The target is a TonB C-terminal domain-containing protein from Verrucomicrobiales.

Target sequence: MPPPQKGYKVINHRDVQYRWIMQNRRGINELVIVANAPVNGQVLNVELPRIVSYDMVTEAIDYANANGWKPNEEAPVLRCKWLRKGFELVV

Starting antibody Fv, numbered sequentially along each chain: VH: EVQLVESGGGLVQPGGSLRLSCAASGFTFSDYDMHWVRQAPGKGLEWVAYIYVYSGDTSYADSVKGRFTISADTSKNTAYLQMNSLRAEDTAVYYCARENIVLIGTIEYWGQGTLVTVSS VL: DIQMTQSPSSLSASVGDRVTITCRASQSIGDNLAWYQQKPGKAPKLLIYSADYLYSGVPSRFSGSRSGTDFTLTISSLQPEDFATYYCQQYDSDPPTWTFGQGTKVEIK

Predicted complex (target, then binder):
Amino acid sequence: MPPPQKGYKVINHRDVQYRWIMQNRRGINELVIVANAPVNGQVLNVELPRIVSYDMVTEAIDYANANGWKPNEEAPVLRCKWLRKGFELVV
Amino acid sequence: EVQLVESGGGLVQPGGSLRLSCAASGFTFSDYDMHWVRQAPGKGLEWVAYIYVYSGDTSYADSVKGRFTISADTSKNTAYLQMNSLRAEDTAVYYCARENIVLIGTIEYWGQGTLVTVSS
Amino acid sequence: DIQMTQSPSSLSASVGDRVTITCRASQSIGDNLAWYQQKPGKAPKLLIYSADYLYSGVPSRFSGSRSGTDFTLTISSLQPEDFATYYCQQYDSDPPTWTFGQGTKVEIK
Repeated sequence: MPPPQKGYKVINHRDVQYRWIMQNRRGINELVIVANAPVNGQVLNVELPRIVSYDMVTEAIDYANANGWKPNEEAPVLRCKWLRKGFELVV
Repeated sequence: EVQLVESGGGLVQPGGSLRLSCAASGFTFSDYDMHWVRQAPGKGLEWVAYIYVYSGDTSYADSVKGRFTISADTSKNTAYLQMNSLRAEDTAVYYCARENIVLIGTIEYWGQGTLVTVSS
Repeated sequence: DIQMTQSPSSLSASVGDRVTITCRASQSIGDNLAWYQQKPGKAPKLLIYSADYLYSGVPSRFSGSRSGTDFTLTISSLQPEDFATYYCQQYDSDPPTWTFGQGTKVEIK
């Protein structure tokens, strides 16, 4: 089964295809990123400030890959926050 | 394998209280929103409450506000529904359900339900 | 609350029939609508999300559509396992105050 399509945008970054959405989930602004394939890979969840840009998508992918994100393997959601000084993992 | 197992249903008099439990397994409980949905005998589905386990945020249907409280215990992978001031119209099968973390708003996994009967 | 008016409340059909069930939202909900199938004594099962997207493992004879606030579930050729009750559900509310339609029972003719 392919990853969810509705509302998600596609981006190719460093020869990998991802799907992503910026959404408000119950009062929290978030960026959700998954690999386009395989399905059920580790989800990346980025808590966002009120003001966001699409540049954050590729920056989040790079940060997550450098910090143990496993987009091709099932695992608990990798959570981080976008802060003024950059990304920070949620412990 | 994702599993949700409800318990705690039973017969209770009007004005009484019950606490339902939803034991979760097969997934990282703190990553998900958990919901309670009820179905009166022979009737349709009615959404009751949710908790976003990660944040503790909650919301309730108007029909239960002030009487029901949803909570979660991450150490036990269990969601709870505390039901107070029960009325005959609260009689239903109560389902615990897990919302999808990617397809927000969709409920892909349901328990088998626990029956609550509110009767004199 | 957003009310979901589902019709018909029941219908009788034969295997192979095309079946159409509708839901109308009391206000705009965009594409934030799901369809569920429920068989007696069982929990509901997700069929359609985002108005017209098929959930994993759901047969292609099921389809969804939207026109404004009117939503339709179609079964193109009814099979014996499709006799069940169907519910629409809006999930547009934030914070959630989700609501279901009243249900449509599909019975064998």

All structures and binding outcomes here are predictions from modeled complexes, not measurements.

## Variant 1: heavy-chain 55

Heavy-chain serine 55 goes to aspartate. This variant is predicted to bind far less favorably than its parent, the best design so far and here the starting one. Ser55 has no steady contact with the target, and the variant cannot be placed reliably, so contacts do not explain the loss.

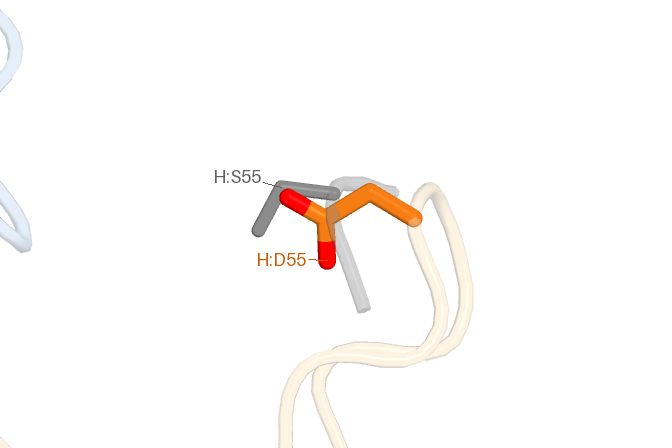
Heavy-chain serine 55 to aspartate, with the old side chain gray and the new orange; target residues, blue in other close-ups, are too distant to appear. Dashes in these pictures mark polar contacts in a single prediction; the discussion ignores those that don't recur across predictions.

## Variant 2: heavy-chain 52 and 102, light-chain 98

The replacements are heavy-chain tyrosine 52 to aspartate, heavy-chain valine 102 to isoleucine and light-chain tryptophan 98 to tyrosine. Against the parent, they sharply lower predicted affinity.

Tyr52 rests against target Arg25 and hydrogen-bonds to target Arg79. Val102 fits among target Pro4, Tyr8 and Val43, while Trp98 only grazes target Arg26. No dependable complex emerges, and no single replacement can be blamed.

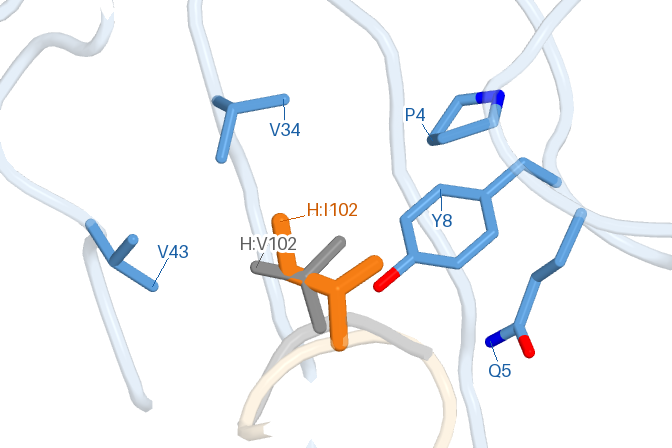
Heavy-chain valine 102 to isoleucine, near target Pro4, Tyr8 and Val43.

## Variant 3: heavy-chain 33 and 104

Heavy-chain aspartate 33 goes to asparagine and isoleucine 104 to glutamine. The predicted effect is weaker binding. Asp33 forms salt bridges with target Arg25 and Arg26, and Ile104 lies against target Gln23 and Arg25. Losing that negative charge may be costly, but the replacements come together and the new geometry is uncertain.

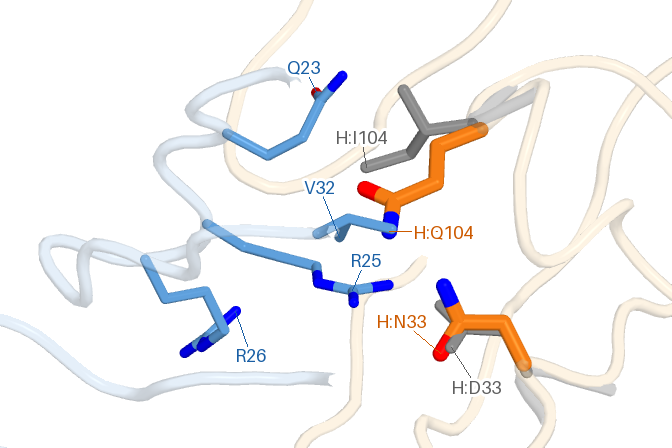
Heavy-chain aspartate 33 to asparagine and isoleucine 104 to glutamine, near target Gln23, Arg25 and Arg26.

## Variant 4: heavy-chain 30 and 104

Heavy-chain serine 30 goes to lysine and isoleucine 104 to arginine. The variant is computed to bind more favorably and becomes the parent.

Where Ser30 brushes target Arg79, Lys30 hydrogen-bonds to the backbone of target Val91. Arg104 keeps isoleucine's contact with target Gln23 and adds a hydrogen bond to it, a backbone hydrogen bond to target Gln5 and a salt bridge with target Glu30. These may outweigh repulsion from nearby target Arg25. The antibody also shifts, so the gain may be spread across the interface.

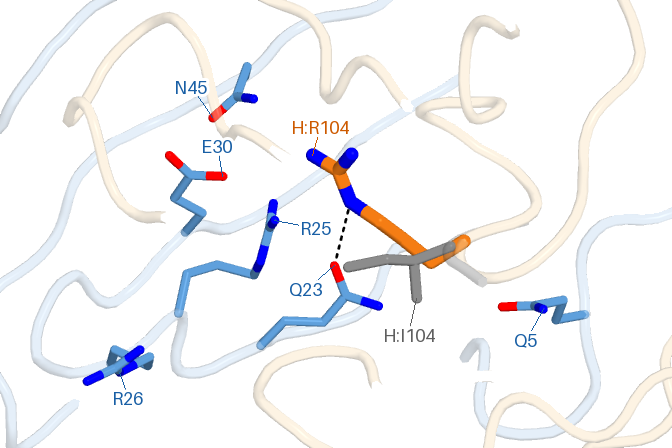
Heavy-chain isoleucine 104 to arginine, near target Gln5, Gln23, Arg25 and Glu30.

## Variant 5: heavy-chain 54

Changing heavy-chain tyrosine 54 to isoleucine lowers predicted affinity relative to the parent. Tyr54 lies against target Glu47 and Arg79 and hydrogen-bonds to the glutamate. Isoleucine, shorter and without a hydroxyl, scarcely reaches that arginine, which probably explains the loss.

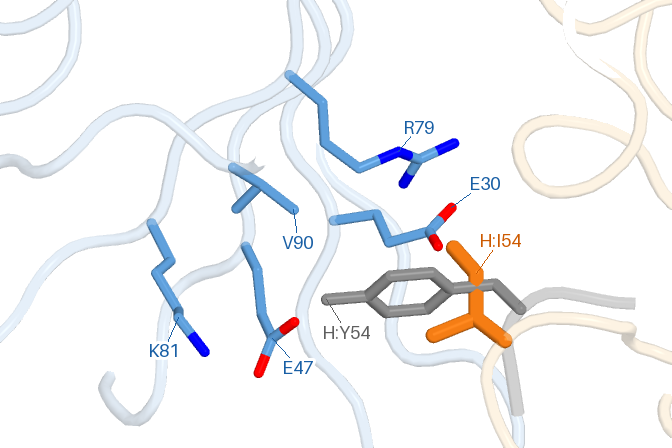
Heavy-chain tyrosine 54 to isoleucine, near target Glu47 and Arg79.

## Variant 6: heavy-chain 52, 54 and 103

Heavy-chain tyrosine 52 goes to lysine, tyrosine 54 to isoleucine and leucine 103 to isoleucine. Their computed effect is to reduce binding.

Lys52 forms a salt bridge with target Glu30 but gives up tyrosine's contacts with target Arg25 and Arg79. Ile54 loses target Glu47, and Ile103 loses target Pro4. The new charge pair apparently cannot compensate.

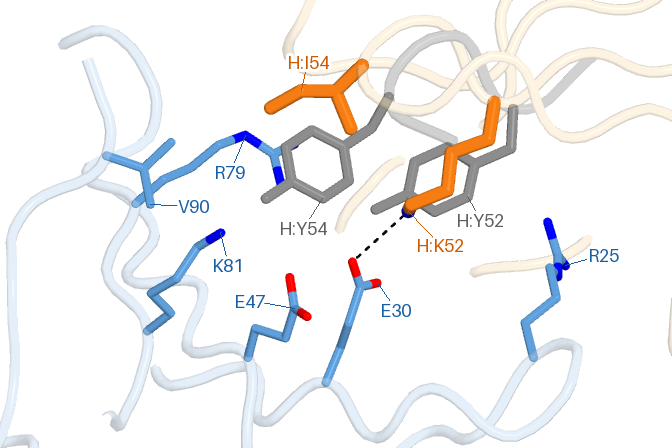
Heavy-chain tyrosine 52 to lysine and tyrosine 54 to isoleucine, near target Glu30, Glu47 and Arg79.

## Variant 7: heavy-chain 50, 57 and 104

Heavy-chain tyrosine 50 goes to arginine, aspartate 57 to phenylalanine and arginine 104 to serine. This variant is predicted to bind more favorably than the parent, and all three replacements carry forward.

Tyr50 hardly meets target Arg25, whereas Arg50 hydrogen-bonds to its backbone. Phe57 gives up a salt bridge with target Arg26 but lies across that residue and target Gly27. Ser104 keeps the backbone bond to target Gln5, loses the salt bridge with target Glu30 and removes a positive charge beside target Arg25. Broader packing and less repulsion may both contribute.

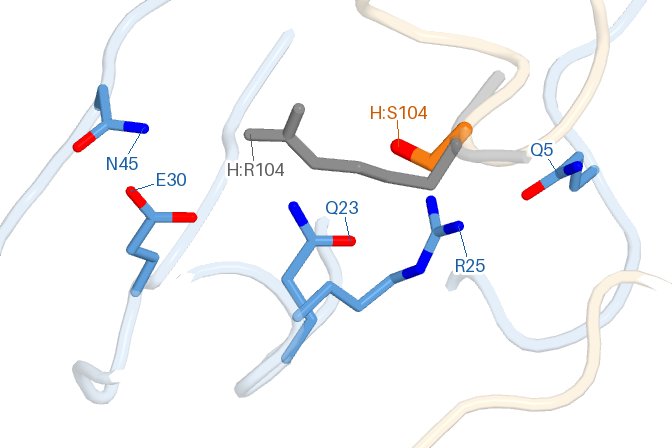
Heavy-chain arginine 104 to serine, near target Gln5, Arg25 and Glu30.

## Variant 8: heavy-chain 52

Changing heavy-chain tyrosine 52 to lysine, now alone, greatly lowers predicted affinity. The parent's tyrosine leans on target Arg26 and hydrogen-bonds to target Arg79. A positive charge plausibly fits poorly between these arginines, although there is no reliable structure to confirm it.

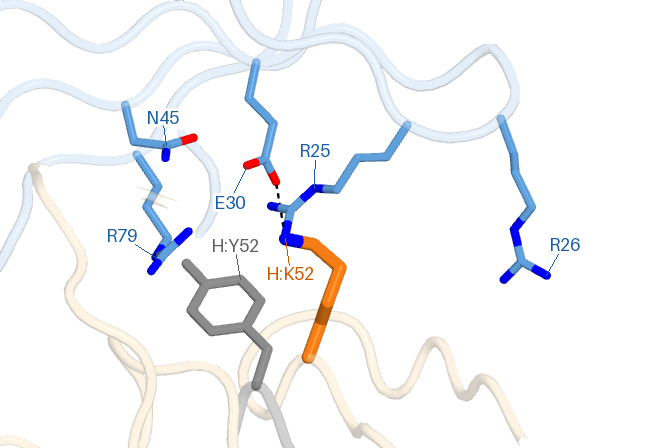
Heavy-chain tyrosine 52 to lysine, near target Arg25, Arg26 and Arg79.

## Variant 9: light-chain 56 and 94

Light-chain serine 56 goes to asparagine and aspartate 94 to proline. This does essentially nothing to predicted binding, and the parent stays. Asn56 touches target Pro2 more lightly than serine does, and either residue at 94 only skims target Asn24. These contacts appear peripheral.

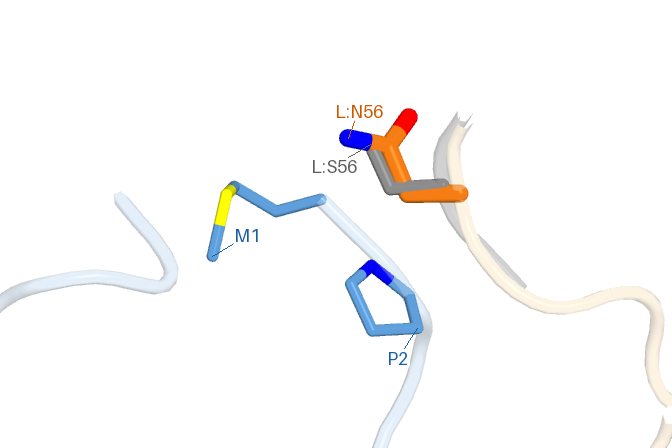
Light-chain serine 56 to asparagine, near target Met1 and Pro2.

## Variant 10: heavy-chain 54

Heavy-chain tyrosine 54 goes to isoleucine in the current parent. The variant is expected to bind much less favorably. Both side chains sit against target Arg79, so the contacts leave the drop unexplained. One possibility is that a flat aromatic ring suits arginine's charged, planar end better than a branched hydrocarbon does.

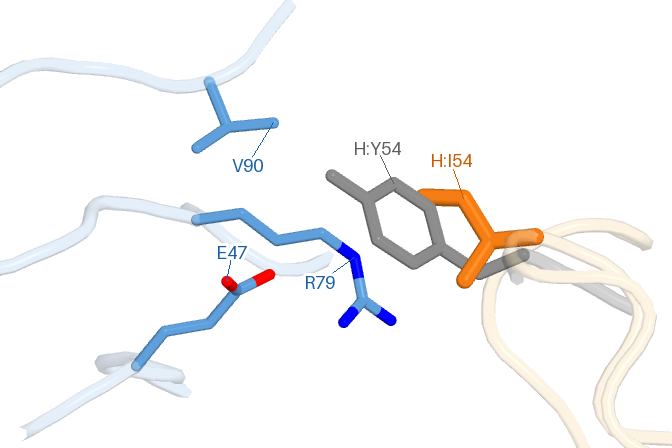
Heavy-chain tyrosine 54 to isoleucine, near target Glu47, Arg79 and Val90.

## Variant 11: light-chain 96

Changing light-chain proline 96 to leucine raises predicted affinity, giving a new parent. Proline makes only glancing contact with target Arg25, while leucine settles against it. The longer nonpolar side chain probably fills space that proline leaves open.

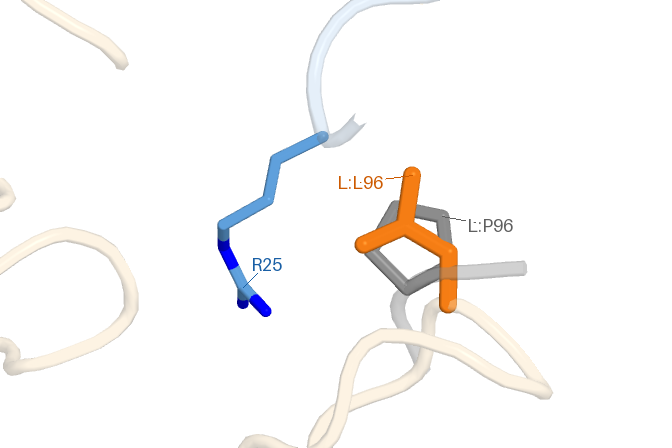
Light-chain proline 96 to leucine, near target Arg25.

## Variant 12: heavy-chain 50

Heavy-chain arginine 50 goes to lysine. The expected effect is weaker binding. Both residues are positive and hydrogen-bond to the backbone of target Arg25, so the contacts offer no clear reason. Arginine's reach or bonding geometry may matter.

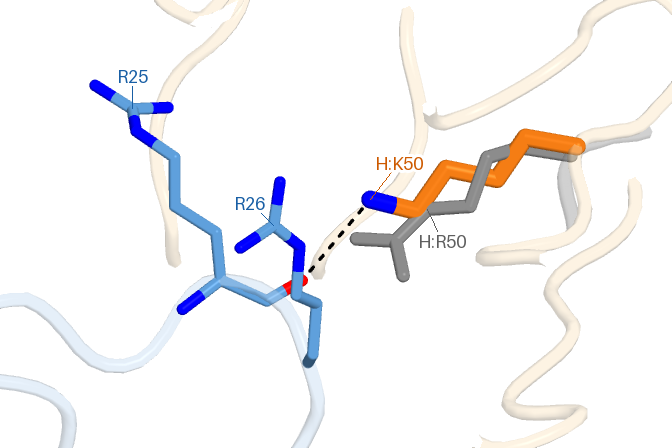
Heavy-chain arginine 50 to lysine, near target Arg25 and Arg26.

## Variant 13: heavy-chain 50 and 57

Heavy-chain arginine 50 returns to tyrosine and phenylalanine 57 to aspartate. The variant is computed to bind far less favorably than the parent.

It removes the side chains that bond to the backbone of target Arg25 and cover target Arg26 and Gly27, and its placement is uncertain. Since heavy-chain Ser104 remains, the result supports Arg50 and Phe57 as a pair without separating their contributions.

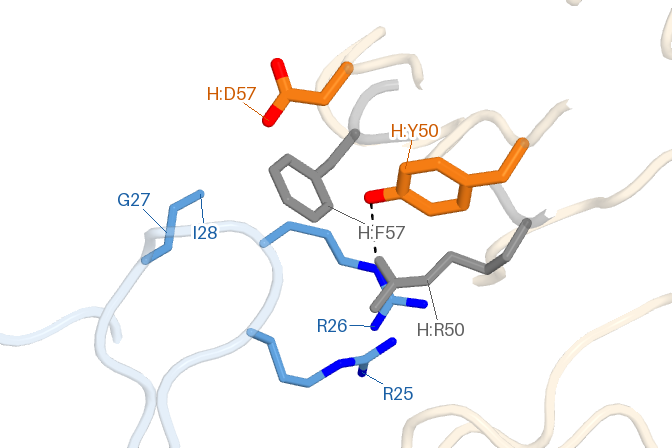
Heavy-chain arginine 50 to tyrosine and phenylalanine 57 to aspartate, near target Arg25, Arg26 and Gly27.

## Variant 14: heavy-chain 103 and 104

Heavy-chain leucine 103 goes to isoleucine and serine 104 to arginine. Predicted affinity falls far below the parent's.

Leu103 rests on target Pro4 and Gln5, whereas Ile103 only brushes the glutamine. Arg104 loses serine's hydrogen bond to target Gln23 and puts positive charge beside target Arg25, while heavy-chain Arg50 loses its bond to that residue's backbone. Arg104 belongs to the favorable pair in variant 4, so either its surroundings matter or Ile103 bears much of the cost.

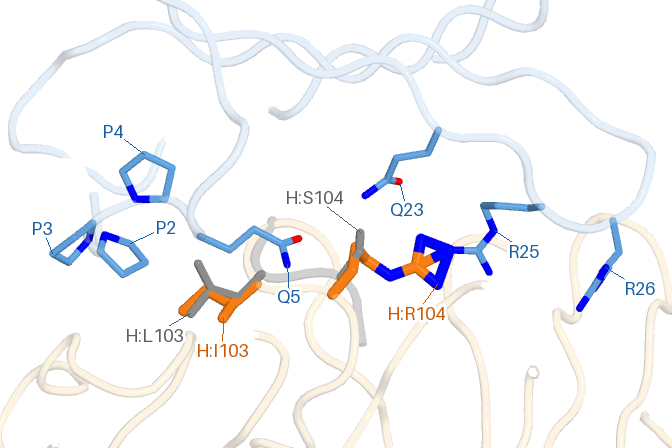
Heavy-chain leucine 103 to isoleucine and serine 104 to arginine, near target Pro4, Gln5, Gln23 and Arg25.

## Variant 15: heavy-chain 103 and 105

Heavy-chain leucine 103 goes to arginine and glycine 105 to leucine. Together they reduce modeled binding.

Arg103 trades target Pro4 for Pro2, and Leu105 meets target Arg25 more fully than glycine does. However, hydrogen bonds disappear between heavy-chain Ser104 and target Gln5, light-chain Ser50 and target Lys6, and light-chain Tyr91 and target Arg25. The added bulk may displace neighboring residues.

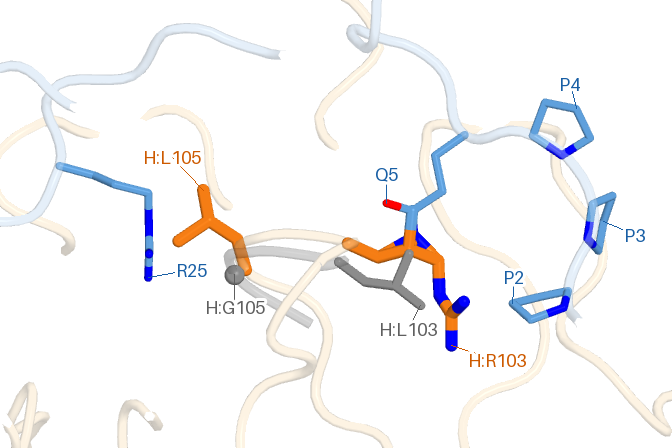
Heavy-chain leucine 103 to arginine and glycine 105 to leucine, near target Pro2, Gln5 and Arg25.

## Variant 16: heavy-chain 54

Heavy-chain tyrosine 54 goes to proline. This variant is predicted to bind less favorably than the parent. Proline still contacts target Arg79 but, like isoleucine, lacks an aromatic ring. Light-chain contacts with target Pro3 and Gln5 are also lost, suggesting a wider adjustment.

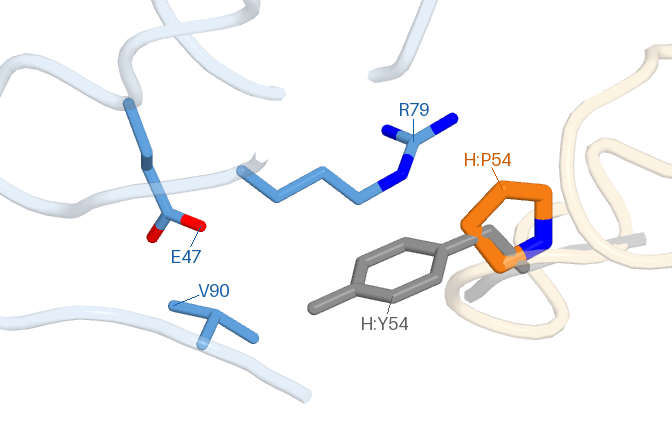
Heavy-chain tyrosine 54 to proline, near target Glu47, Arg79 and Val90.

## Variant 17: heavy-chain 52

Changing heavy-chain tyrosine 52 to isoleucine sharply lowers predicted affinity. Isoleucine lies against target Arg25 and Arg26 but cannot supply tyrosine's hydrogen bond to target Arg79, and heavy-chain Arg50 loses its bond to the target backbone. Nonpolar contact alone seems insufficient here.

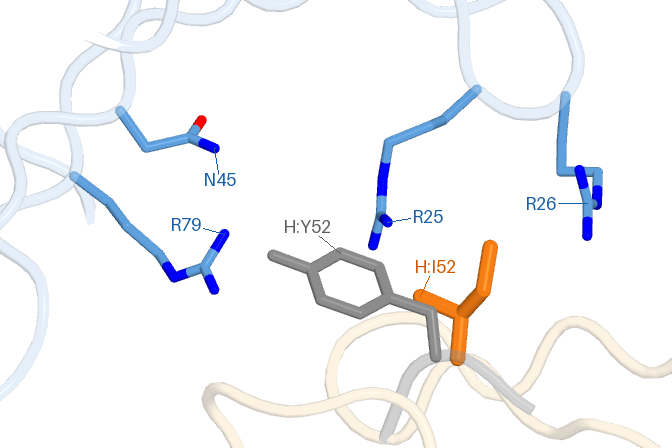
Heavy-chain tyrosine 52 to isoleucine, near target Arg25, Arg26 and Arg79.

## What the target wants

The best design is variant 11, predicted to bind far better than the start, with moderate confidence in its modeled interface. It carries heavy-chain Lys30, Arg50, Phe57 and Ser104, and light-chain Leu96.

Final sequence: VH: EVQLVESGGGLVQPGGSLRLSCAASGFTFKDYDMHWVRQAPGKGLEWVARIYVYSGFTSYADSVKGRFTISADTSKNTAYLQMNSLRAEDTAVYYCARENIVLSGTIEYWGQGTLVTVSS VL: DIQMTQSPSSLSASVGDRVTITCRASQSIGDNLAWYQQKPGKAPKLLIYSADYLYSGVPSRFSGSRSGTDFTLTISSLQPEDFATYYCQQYDSDPLTWTFGQGTKVEIK

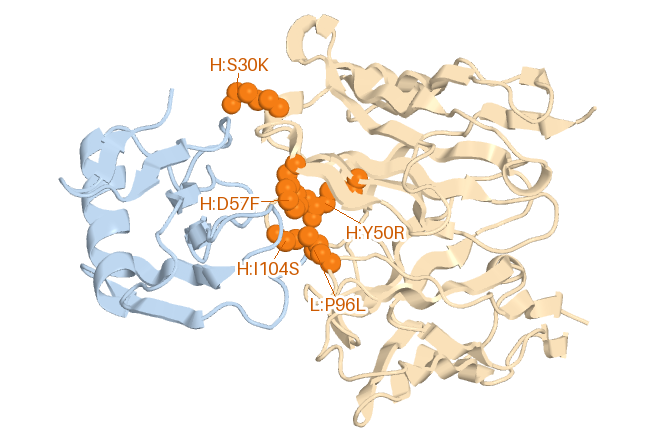
The final complex, with the target pale blue, the antibody pale orange and side chains that differ from the start as orange spheres.

Around target Arg79, the predictions favor tyrosines at heavy-chain 52 and 54, alongside the untested salt bridge from heavy-chain Asp31. At the target loop from Arg25 to Gly27, they favor an acidic heavy-chain Asp33, a backbone-bonding Arg50 paired with an aromatic Phe57, and a nonpolar light-chain Leu96.

Near target Pro4 and Gln5, they favor hydrophobic heavy-chain Val102 and Leu103, followed by small Ser104 and Gly105, though this evidence comes from combined replacements. Light-chain Tyr49, Ser50, Asp52 and Tyr53 also hold the target's N-terminal stretch but are never varied.

In the heavy chain, the predictions argue against nonaromatic residues at 52 or 54, lysine at 50, aspartate at 55, and enlarging 103 and 105 together. Even on this arginine-rich surface, they favor well-placed rings and hydrogen bonds over simply adding negative charge.